Target: DUF6325 family protein from Timonella senegalensis.
Target sequence: MADFSYGPIDIYVVEFEGAGIAPGVRDALLELSGSGAVRVVDLVVATRDADGNVQVSEARDAGGAGGGEFDELDFNLDVELEIEGLISTADIEEVMADIEPGHGVAIAALEMRWALELSSNLAVAKGVVVRTERISAPDVNALVAQALNADALNADALREGI
Starting binder sequence: DPSLYIFVFKFEDEDDMEEGLELAIETVKKYFNTEIKIFEFEDEDENGNEYEVIVVLFEDDNGSYYIIILFYPISPSQ

Modelled complex:
Amino acid sequence: MADFSYGPIDIYVVEFEGAGIAPGVRDALLELSGSGAVRVVDLVVATRDADGNVQVSEARDAGGAGGGEFDELDFNLDVELEIEGLISTADIEEVMADIEPGHGVAIAALEMRWALELSSNLAVAKGVVVRTERISAPDVNALVAQALNADALNADALREGI
Amino acid sequence: DPSLYIFVFKFEDEDDMEEGLELAIETVKKYFNTEIKIFEFEDEDENGNEYEVIVVLFEDDNGSYYIIILFYPISPSQ
Repeated sequence: MADFSYGPIDIYVVEFEGAGIAPGVRDALLELSGSGAVRVVDLVVATRDADGNVQVSEARDAGGAGGGEFDELDFNLDVELEIEGLISTADIEEVMADIEPGHGVAIAALEMRWALELSSNLAVAKGVVVRTERISAPDVNALVAQALNADALNADALREGI
Repeated sequence: DPSLYIFVFKFEDEDDMEEGLELAIETVKKYFNTEIKIFEFEDEDENGNEYEVIVVLFEDDNGSYYIIILFYPISPSQ
């Protein structure tokens, strides 16, 4: 076990129409997991049926019985890393509160394994993690464009948070 | 959806930061098949402290961007 035990964990929530996640999302998860860069810690699919009832499927629960979409992920998510309950029933209910009948969400908890290795490797050079952040589009495109144009990231803003 | 991931590391001096940069590049190349852009500049905080900064920028196949910032203090202004 590494000194910190876990890499950063991101929660992704993707709304979809219909009975399940799009094949492209499933394929992307399989590609990411196979690369070793991320580890799928938990995957929950929740749908609201025409009567307004919520149906929930987890990868562990649906691994052998679920729709074909989960059978192909080939993940026996092992919560030996003490991440059990990361996606709770209450979290699912909160996310589903605004979901229309006939829609659903996929909720994925992904451990960024490469980021754990990055931090561990840089510690060899006595590097200390000061900050990690994730910013969603569309803000990402604007920030990258500014960084490329300004020849410098706005390090003052980041250092002020130090 | 694309995201921006930012990682910031502080080092004690230039030699440590240069070693850190090599390790960061190796780690990125282990997990990503991508071109890496590197920028180096000096910067100053609001208190006048000066820093040498290296920014490592790359993207993945899904269109997400990654920024790794390495820095060390070079000459704090009093």
The structures and binding effects described here are all computed by models, not measured, so none of them should be read as an experimental finding.

Q: Does changing E19W and K30R together compromise recognition of the target? Both residues sit on the binder's first helix. In the parent, here the starting design, E19 lies against the target's A125, and K30 forms a salt bridge with the target's E117.

A: No, predicted recognition is about the same, and the parent stays. W19 keeps A125 and adds the target's V124, while R30 keeps the salt bridge. Arginine carries the same positive charge as lysine, which probably explains why that swap is tolerated.

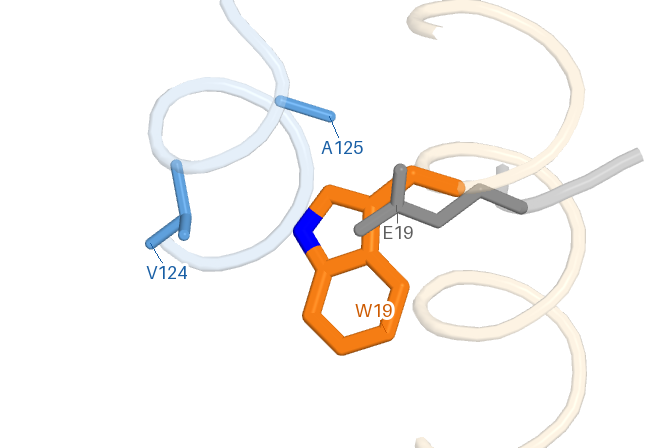
Close-up of E19W beside target residues V124 and A125, with the old side chain gray, the new one orange and the target blue. Only one of the repeated predictions is pictured each time, with dashes for its possible hydrogen bonds; only those that persist from model to model count as bonds in the text.

Q: Could V8D plus F32V cost the binder some of its grip on the target? V8, on the first strand, pairs backbone to backbone with the target's V130 and R131, and its side chain rests on both. F32, in the loop after the first helix, sits against the target's W114.

A: Yes, the grip is predicted to loosen, and the parent stays. The model no longer places either new residue reliably, so there are no new contacts to read. One likely factor is size: valine offers W114 much less surface than phenylalanine. The two changes can't be separated.

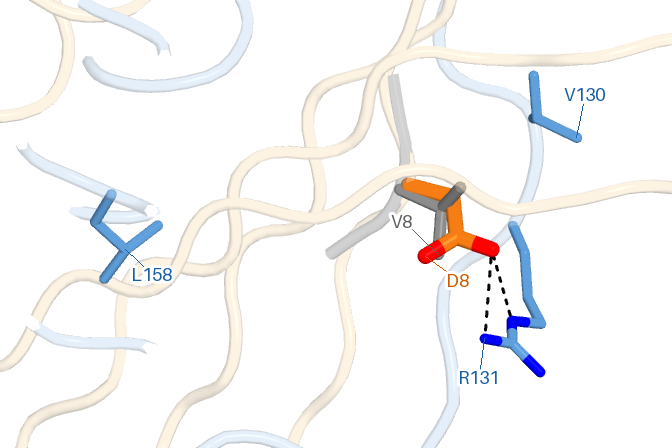
Close-up of V8D with target residues V130, R131 and L158.

Q: What's the likely effect of F9Y with L70M? F9, on the first strand, fills a patch made by the target's L118, S119, L122 and V129. L70, on the last strand, only grazes the target's L122.

A: Likely no real change in binding, so the parent stays. Y9 keeps all four neighbors and gains a hydrogen bond to S119, while M70 has no lasting contact. Tyrosine keeps the aromatic ring, which is probably why the patch accepts it.

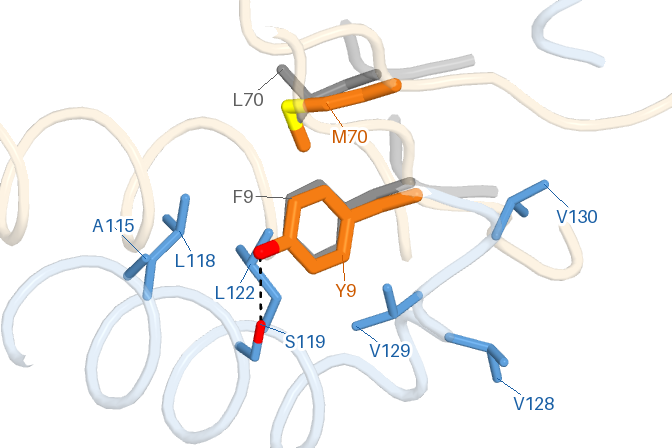
Close-up of F9Y and L70M with target residues A115, L118, S119, L122, V128, V129 and V130.

Q: For binding to the target, is the I6H, Y31W mutant an upgrade or a downgrade? I6 pairs through its backbone with the target's E133. Y31, on the first helix, touches the target's G36, A37, W114 and E117, and hydrogen-bonds to E117.

A: A downgrade, by prediction, and the parent stays. Neither new residue settles into a trustworthy position. Tryptophan is bulkier than tyrosine and lacks its hydroxyl, which may hurt at position 31, but I6H could equally be to blame.

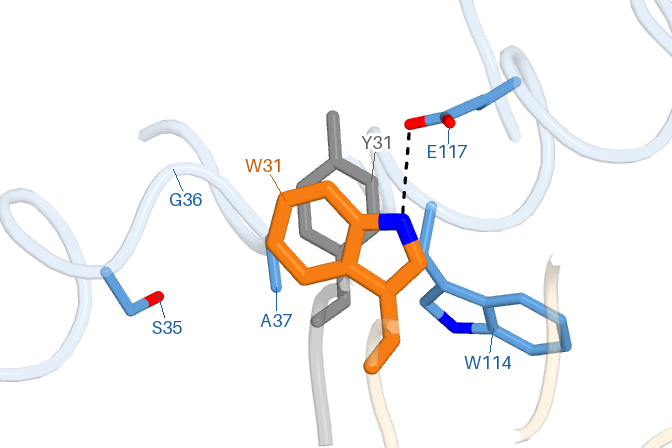
Close-up of Y31W with target residues S35, G36, A37, W114 and E117.

Q: How does the F11L, Y65R mutant compare with the parent in its affinity for the target? F11, at the end of the first strand, covers the target's L122, A125 and G127. Y65, on the last strand, lies on the target's V140 and V144.

A: It is predicted to fall short of the parent, which stays. The model gives no dependable placement for L11 or R65. Arginine would bring a charge to the two target valines, a plausible reason for the loss, though the smaller L11 may contribute.

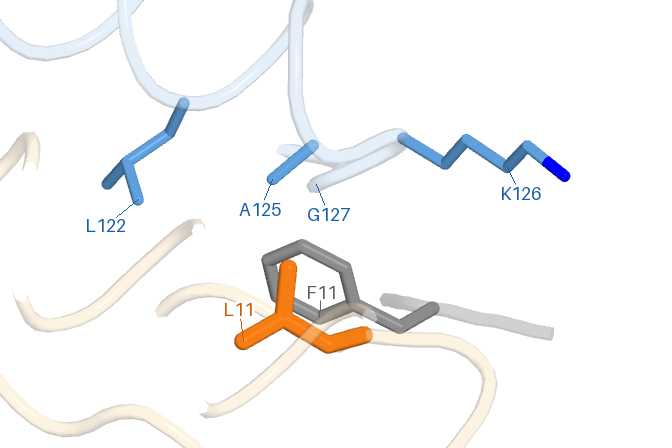
Close-up of F11L with target residues L122, A125, K126 and G127.

Q: Classify the effect of N62L on binding to the target: increased, decreased or unchanged? N62 sits in the loop before the last strand and makes only slight contact with the target's L32.

A: Increased, by prediction, and L62 is carried forward into a new parent. The leucine now rests on the target's A28 and L32, and Y5 of the binder picks up the target's D10. A nonpolar side chain probably suits this greasy spot better than a polar one. This change was made alone, so the predicted gain belongs to it.

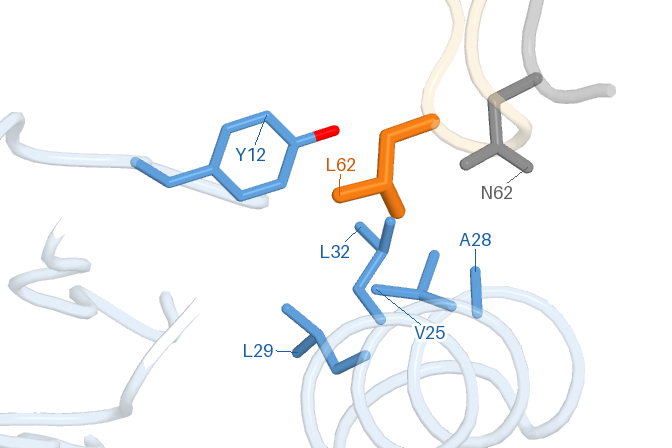
Close-up of N62L with target residues Y12, V25, A28, L29 and L32.

Q: Does K10R compromise recognition of the target? K10, on the first strand, pairs backbone to backbone with the target's V128.

A: No, predicted recognition is about the same, and the parent stays. R10 keeps the backbone pairing, though F71 of the binder loses its contact with the target's I162. With charge retained and the pairing intact, little of importance seems to have changed.

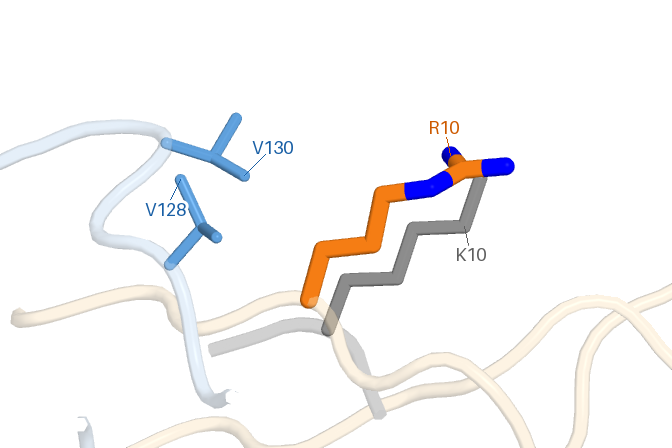
Close-up of K10R with target residues V128 and V130.

Q: Could F7D with K30N cost the binder some of its grip on the target? F7, on the first strand, lies against the target's W114, A115 and T132. K30 still holds its salt bridge with the target's E117.

A: Yes, the grip is predicted to loosen, so the parent stays. Neither replacement is positioned with any certainty. Aspartate puts a charge where an aromatic ring met W114, a likely problem, but N30 also gives up lysine's charge, and the pair can't be untangled.

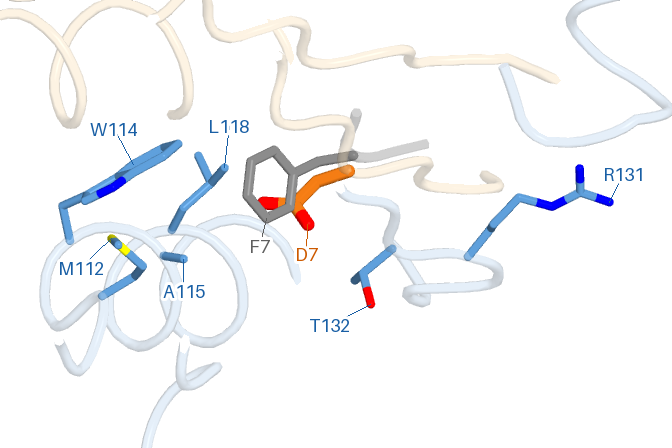
Close-up of F7D with target residues M112, W114, A115, L118, R131 and T132.

Q: What's the likely effect of F9N and Y31D together? F9 fills the patch of L118, S119, L122 and V129 on the target. Y31 touches the target's G36, A37, W114 and E117, with a hydrogen bond to E117.

A: Likely a loss in binding, and the parent stays. N9 keeps only L122. D31 hydrogen-bonds to W114 but sits near E117, and two negative charges repel. The binder's L23 and K30 also lose contacts with N121 and E117. Both changes look unfavorable, and their shares are unknown.

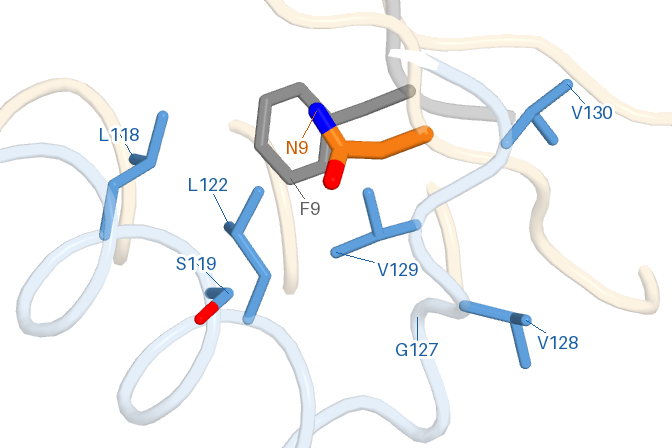
Close-up of F9N with target residues L118, S119, L122, G127, V128, V129 and V130.

Q: For binding to the target, is the D16N, E19K mutant an upgrade or a downgrade? Both residues are on the first helix. D16 skims the target's A125 and K126, and E19 rests on A125.

A: Neither; the prediction is a sideways move, and the parent stays. N16 and K19 keep the same neighbors as before. Charge seems to matter little at this edge of the interface, since E19 has now become both tryptophan and lysine without a clear effect.

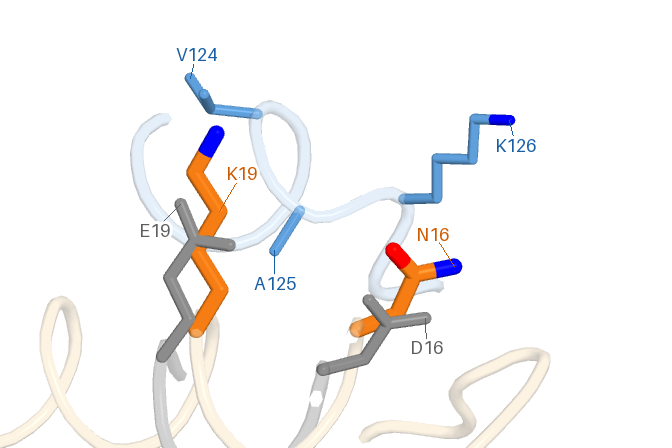
Close-up of E19K and D16N with target residues V124, A125 and K126.

Q: How does the G20Y, F71V mutant compare with the parent in its affinity for the target? G20, on the first helix, lightly meets the target's L122 and A125. F71, near the end of the last strand, covers the target's V130, L158 and I162.

A: It is predicted to fall far short, and the parent stays. The model can't settle either new residue. Tyrosine is much larger than glycine and may not fit so close to the target, but the loss of F71's ring could matter too.

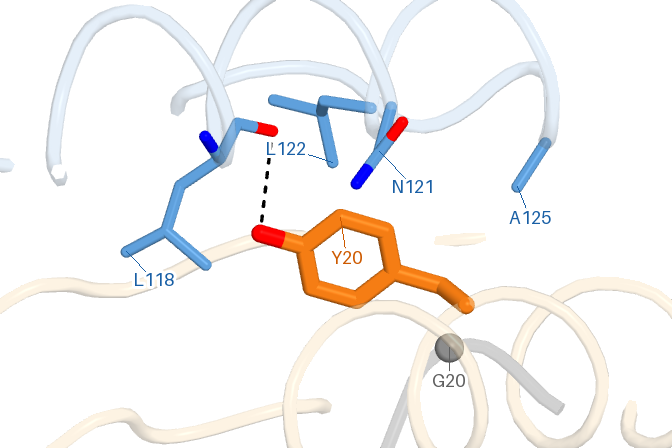
Close-up of G20Y with target residues L118, N121, L122 and A125.

Q: Classify the effect of I6V with E44G on binding to the target: increased, decreased or unchanged? I6 pairs through its backbone with the target's E133, and E44, on the second strand, has a faint contact with the target's R159.

A: Unchanged, or nearly so, by prediction; the parent stays. V6 keeps the backbone pairing and reaches the target's I162, while G44 touches nothing consistently. Valine is nonpolar like isoleucine, which probably makes it an easy substitute.

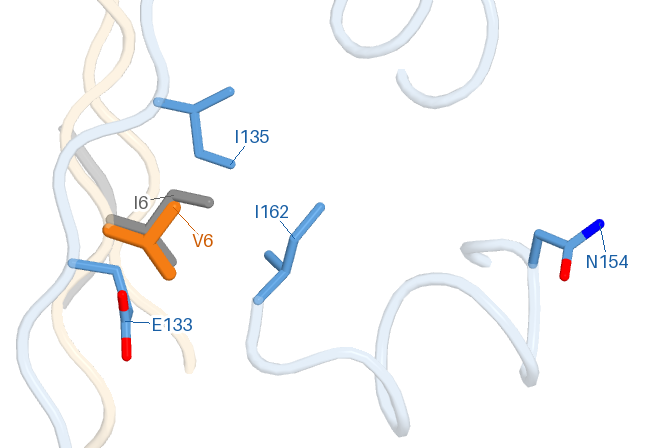
Close-up of I6V with target residues E133, I135, N154 and I162.

Q: Does changing P2Q and I69R together compromise recognition of the target? P2, near the start of the chain, leans on the target's A137. I69, on the last strand, only brushes the target's N154 and L158.

A: No, recognition is predicted to improve, and both changes are carried forward. Q2 hydrogen-bonds through its backbone to the target's N141. R69 hydrogen-bonds to the backbone of L158 and lies on G161, despite sitting near the like-charged R131. The added hydrogen bonds may help, but neither change is shown to be responsible alone.

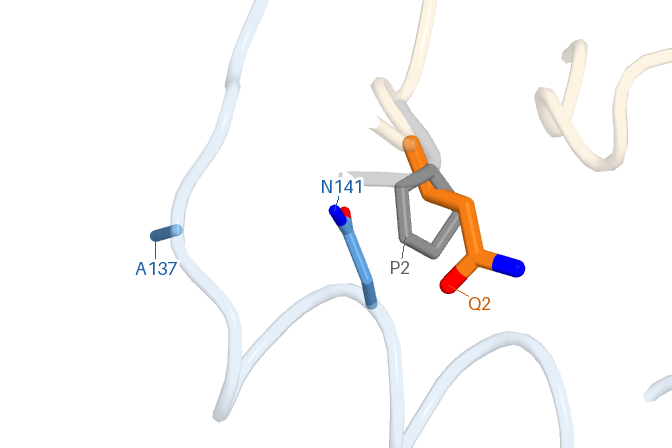
Close-up of P2Q with target residues A137 and N141.

Q: Could V8T plus R69I cost the binder some of its grip on the target? V8 pairs with the target's V130 and R131 and rests on both. R69, new in this parent, hydrogen-bonds to the backbone of L158 and touches G161.

A: Yes, the grip is predicted to loosen, so the parent stays. T8 keeps the backbone pairing and adds a hydrogen bond to the backbone of G161, but no longer rests on R131. I69 only skims L158 and I162, and Q2 loses its bond to N141. Losing arginine's polar reach is a likely factor, though V8T clouds the picture.

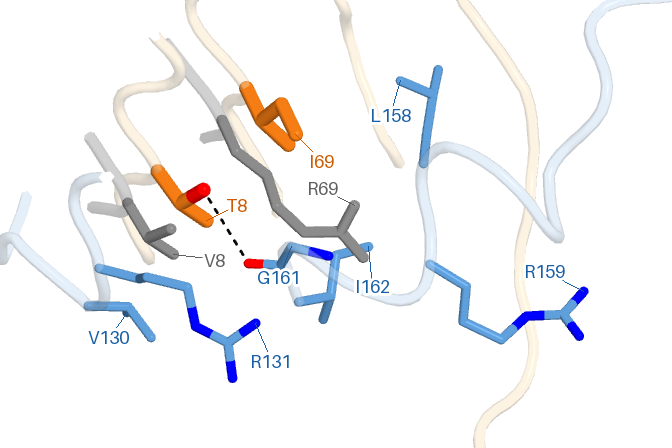
Close-up of V8T and R69I with target residues V130, R131, L158, R159, G161 and I162.

Q: What's the likely effect of K30Y with D61P? K30 forms the salt bridge with the target's E117. D61, in the loop before the last strand, touches the target's A28 and sits near E31, negative beside negative.

A: Likely a gain in binding, and both changes are carried forward. Y30 gives up the salt bridge and merely grazes S35. P61 now lies on A28, E31 and L32, and the binder's L62 adds the target's L29. Removing a negative charge near E31 is a plausible benefit, but K30Y came with it.

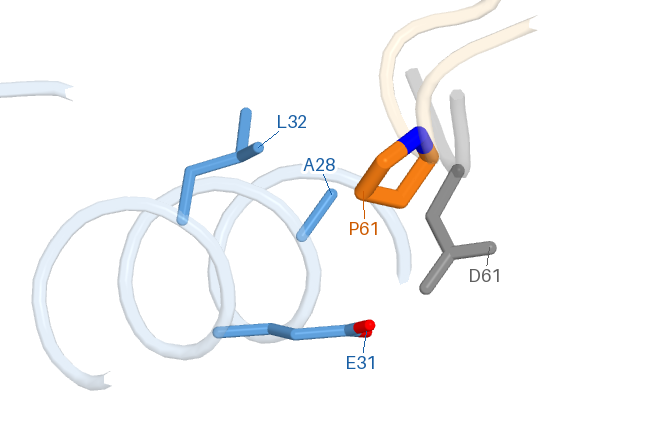
Close-up of D61P with target residues A28, E31 and L32.

Q: For binding to the target, is the D60K, R69A mutant an upgrade or a downgrade? D60, at the end of the third strand, lightly meets the target's L32. R69 hydrogen-bonds to the backbone of L158 and rests on I162.

A: A downgrade, by prediction, and the parent stays. K60 gains a salt bridge with the target's D10 and contact with Y12, yet A69 keeps no steady contact, and Q2 again loses N141. Alanine is too small to replace arginine's reach, which may outweigh the new salt bridge.

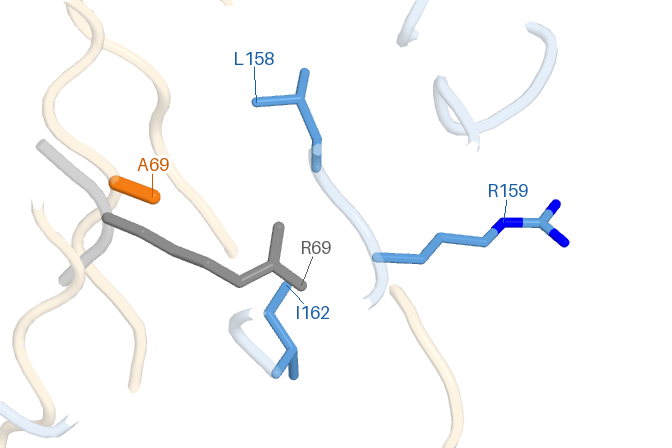
Close-up of R69A with target residues L158, R159 and I162.

Q: How does the S3A, Y5H mutant compare with the parent in its affinity for the target? Both residues are on the first strand. S3 hydrogen-bonds to the target's R134, and Y5 hydrogen-bonds to D10 and R134 while also touching M112.

A: It is predicted to match the parent closely, and the parent stays. A3 still touches R134 without the hydrogen bond. H5 keeps D10, M112 and R134 as neighbors but hydrogen-bonds only to D10. Histidine is also aromatic and polar, perhaps enough to stand in for tyrosine.

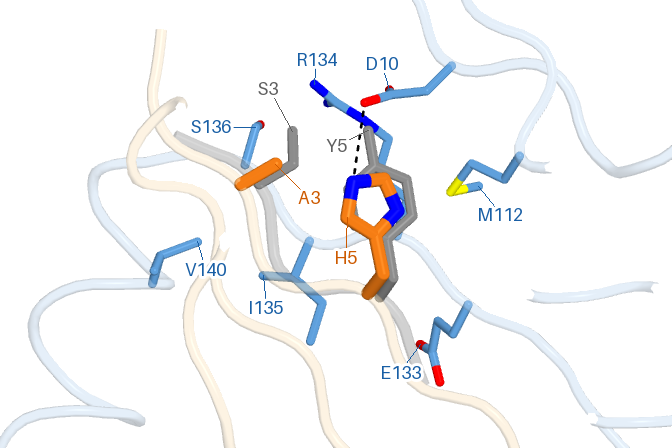
Close-up of Y5H and S3A with target residues D10, M112, E133, R134, I135, S136 and V140.

Q: Classify the effect of F41Y on binding to the target: increased, decreased or unchanged? F41, on the second strand, lies on the target's L158 and R159.

A: Roughly unchanged, by prediction, so the parent stays. Y41 keeps R159 but not L158. The binder's D43 gains a salt bridge with R159, while R69 loses its hydrogen bond to L158. These gains and losses may roughly cancel.

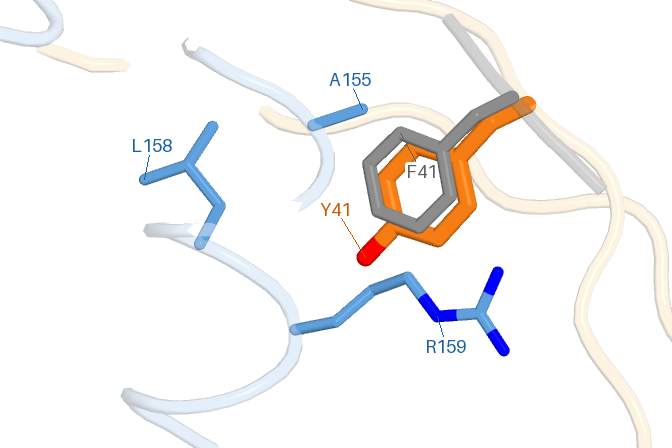
Close-up of F41Y with target residues A155, L158 and R159.

The best design overall is therefore the K30Y, D61P mutant, which also carries N62L, P2Q and I69R. It is predicted to bind far better than the starting design.
Final binder sequence: DQSLYIFVFKFEDEDDMEEGLELAIETVKYYFNTEIKIFEFEDEDENGNEYEVIVVLFEDPLGSYYIIRLFYPISPSQ

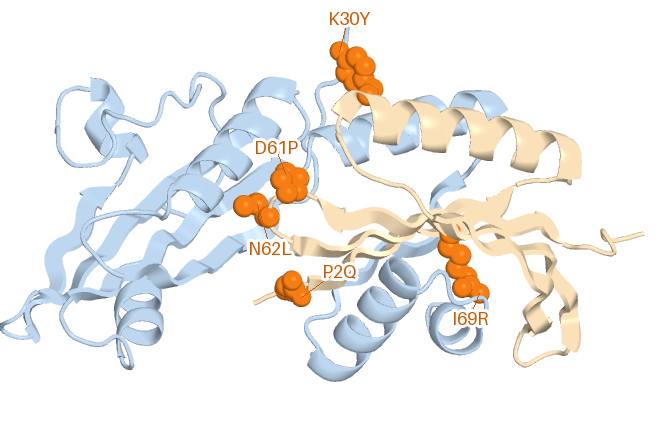
The whole final complex, with the target pale blue, the binder pale orange and the side chains that differ from the start shown as orange spheres.

What does this target want from a binder? The predictions favor a first strand that pairs with the target's own strand from V128 to I135 and keeps nonpolar or aromatic side chains facing its greasy patches. F7 and F9 carry much of this surface: F9 tolerates tyrosine, while aspartate at 7 and asparagine at 9 both appear in weaker mutants. Position 6 accepts valine, and histidine there came with a loss. V8 is best left alone, since both of its replacements sat in weaker mutants, though never by themselves.

On the first helix, Y31 looks worth keeping beside W114 and E117, as tryptophan and aspartate each accompanied a loss. Position 19 is forgiving. The salt bridge from position 30 to E117 seems dispensable, because the best design lacks it.

The loop at 61 and 62 should be nonpolar where it meets A28, L29 and L32. Leucine at 62 is the clearest lesson, having been tested alone; proline at 61 is promising but arrived with K30Y. At 69, the predictions favor a long, polar arginine that can reach the backbone of L158: it arrived with a gain, and both mutants that removed it did worse, though always with a second change.

What to avoid is acidic side chains near E31 and E117, charged or small polar ones against the patch around W114 and L122, and, more tentatively, bulk at G20 or a trimmed F71.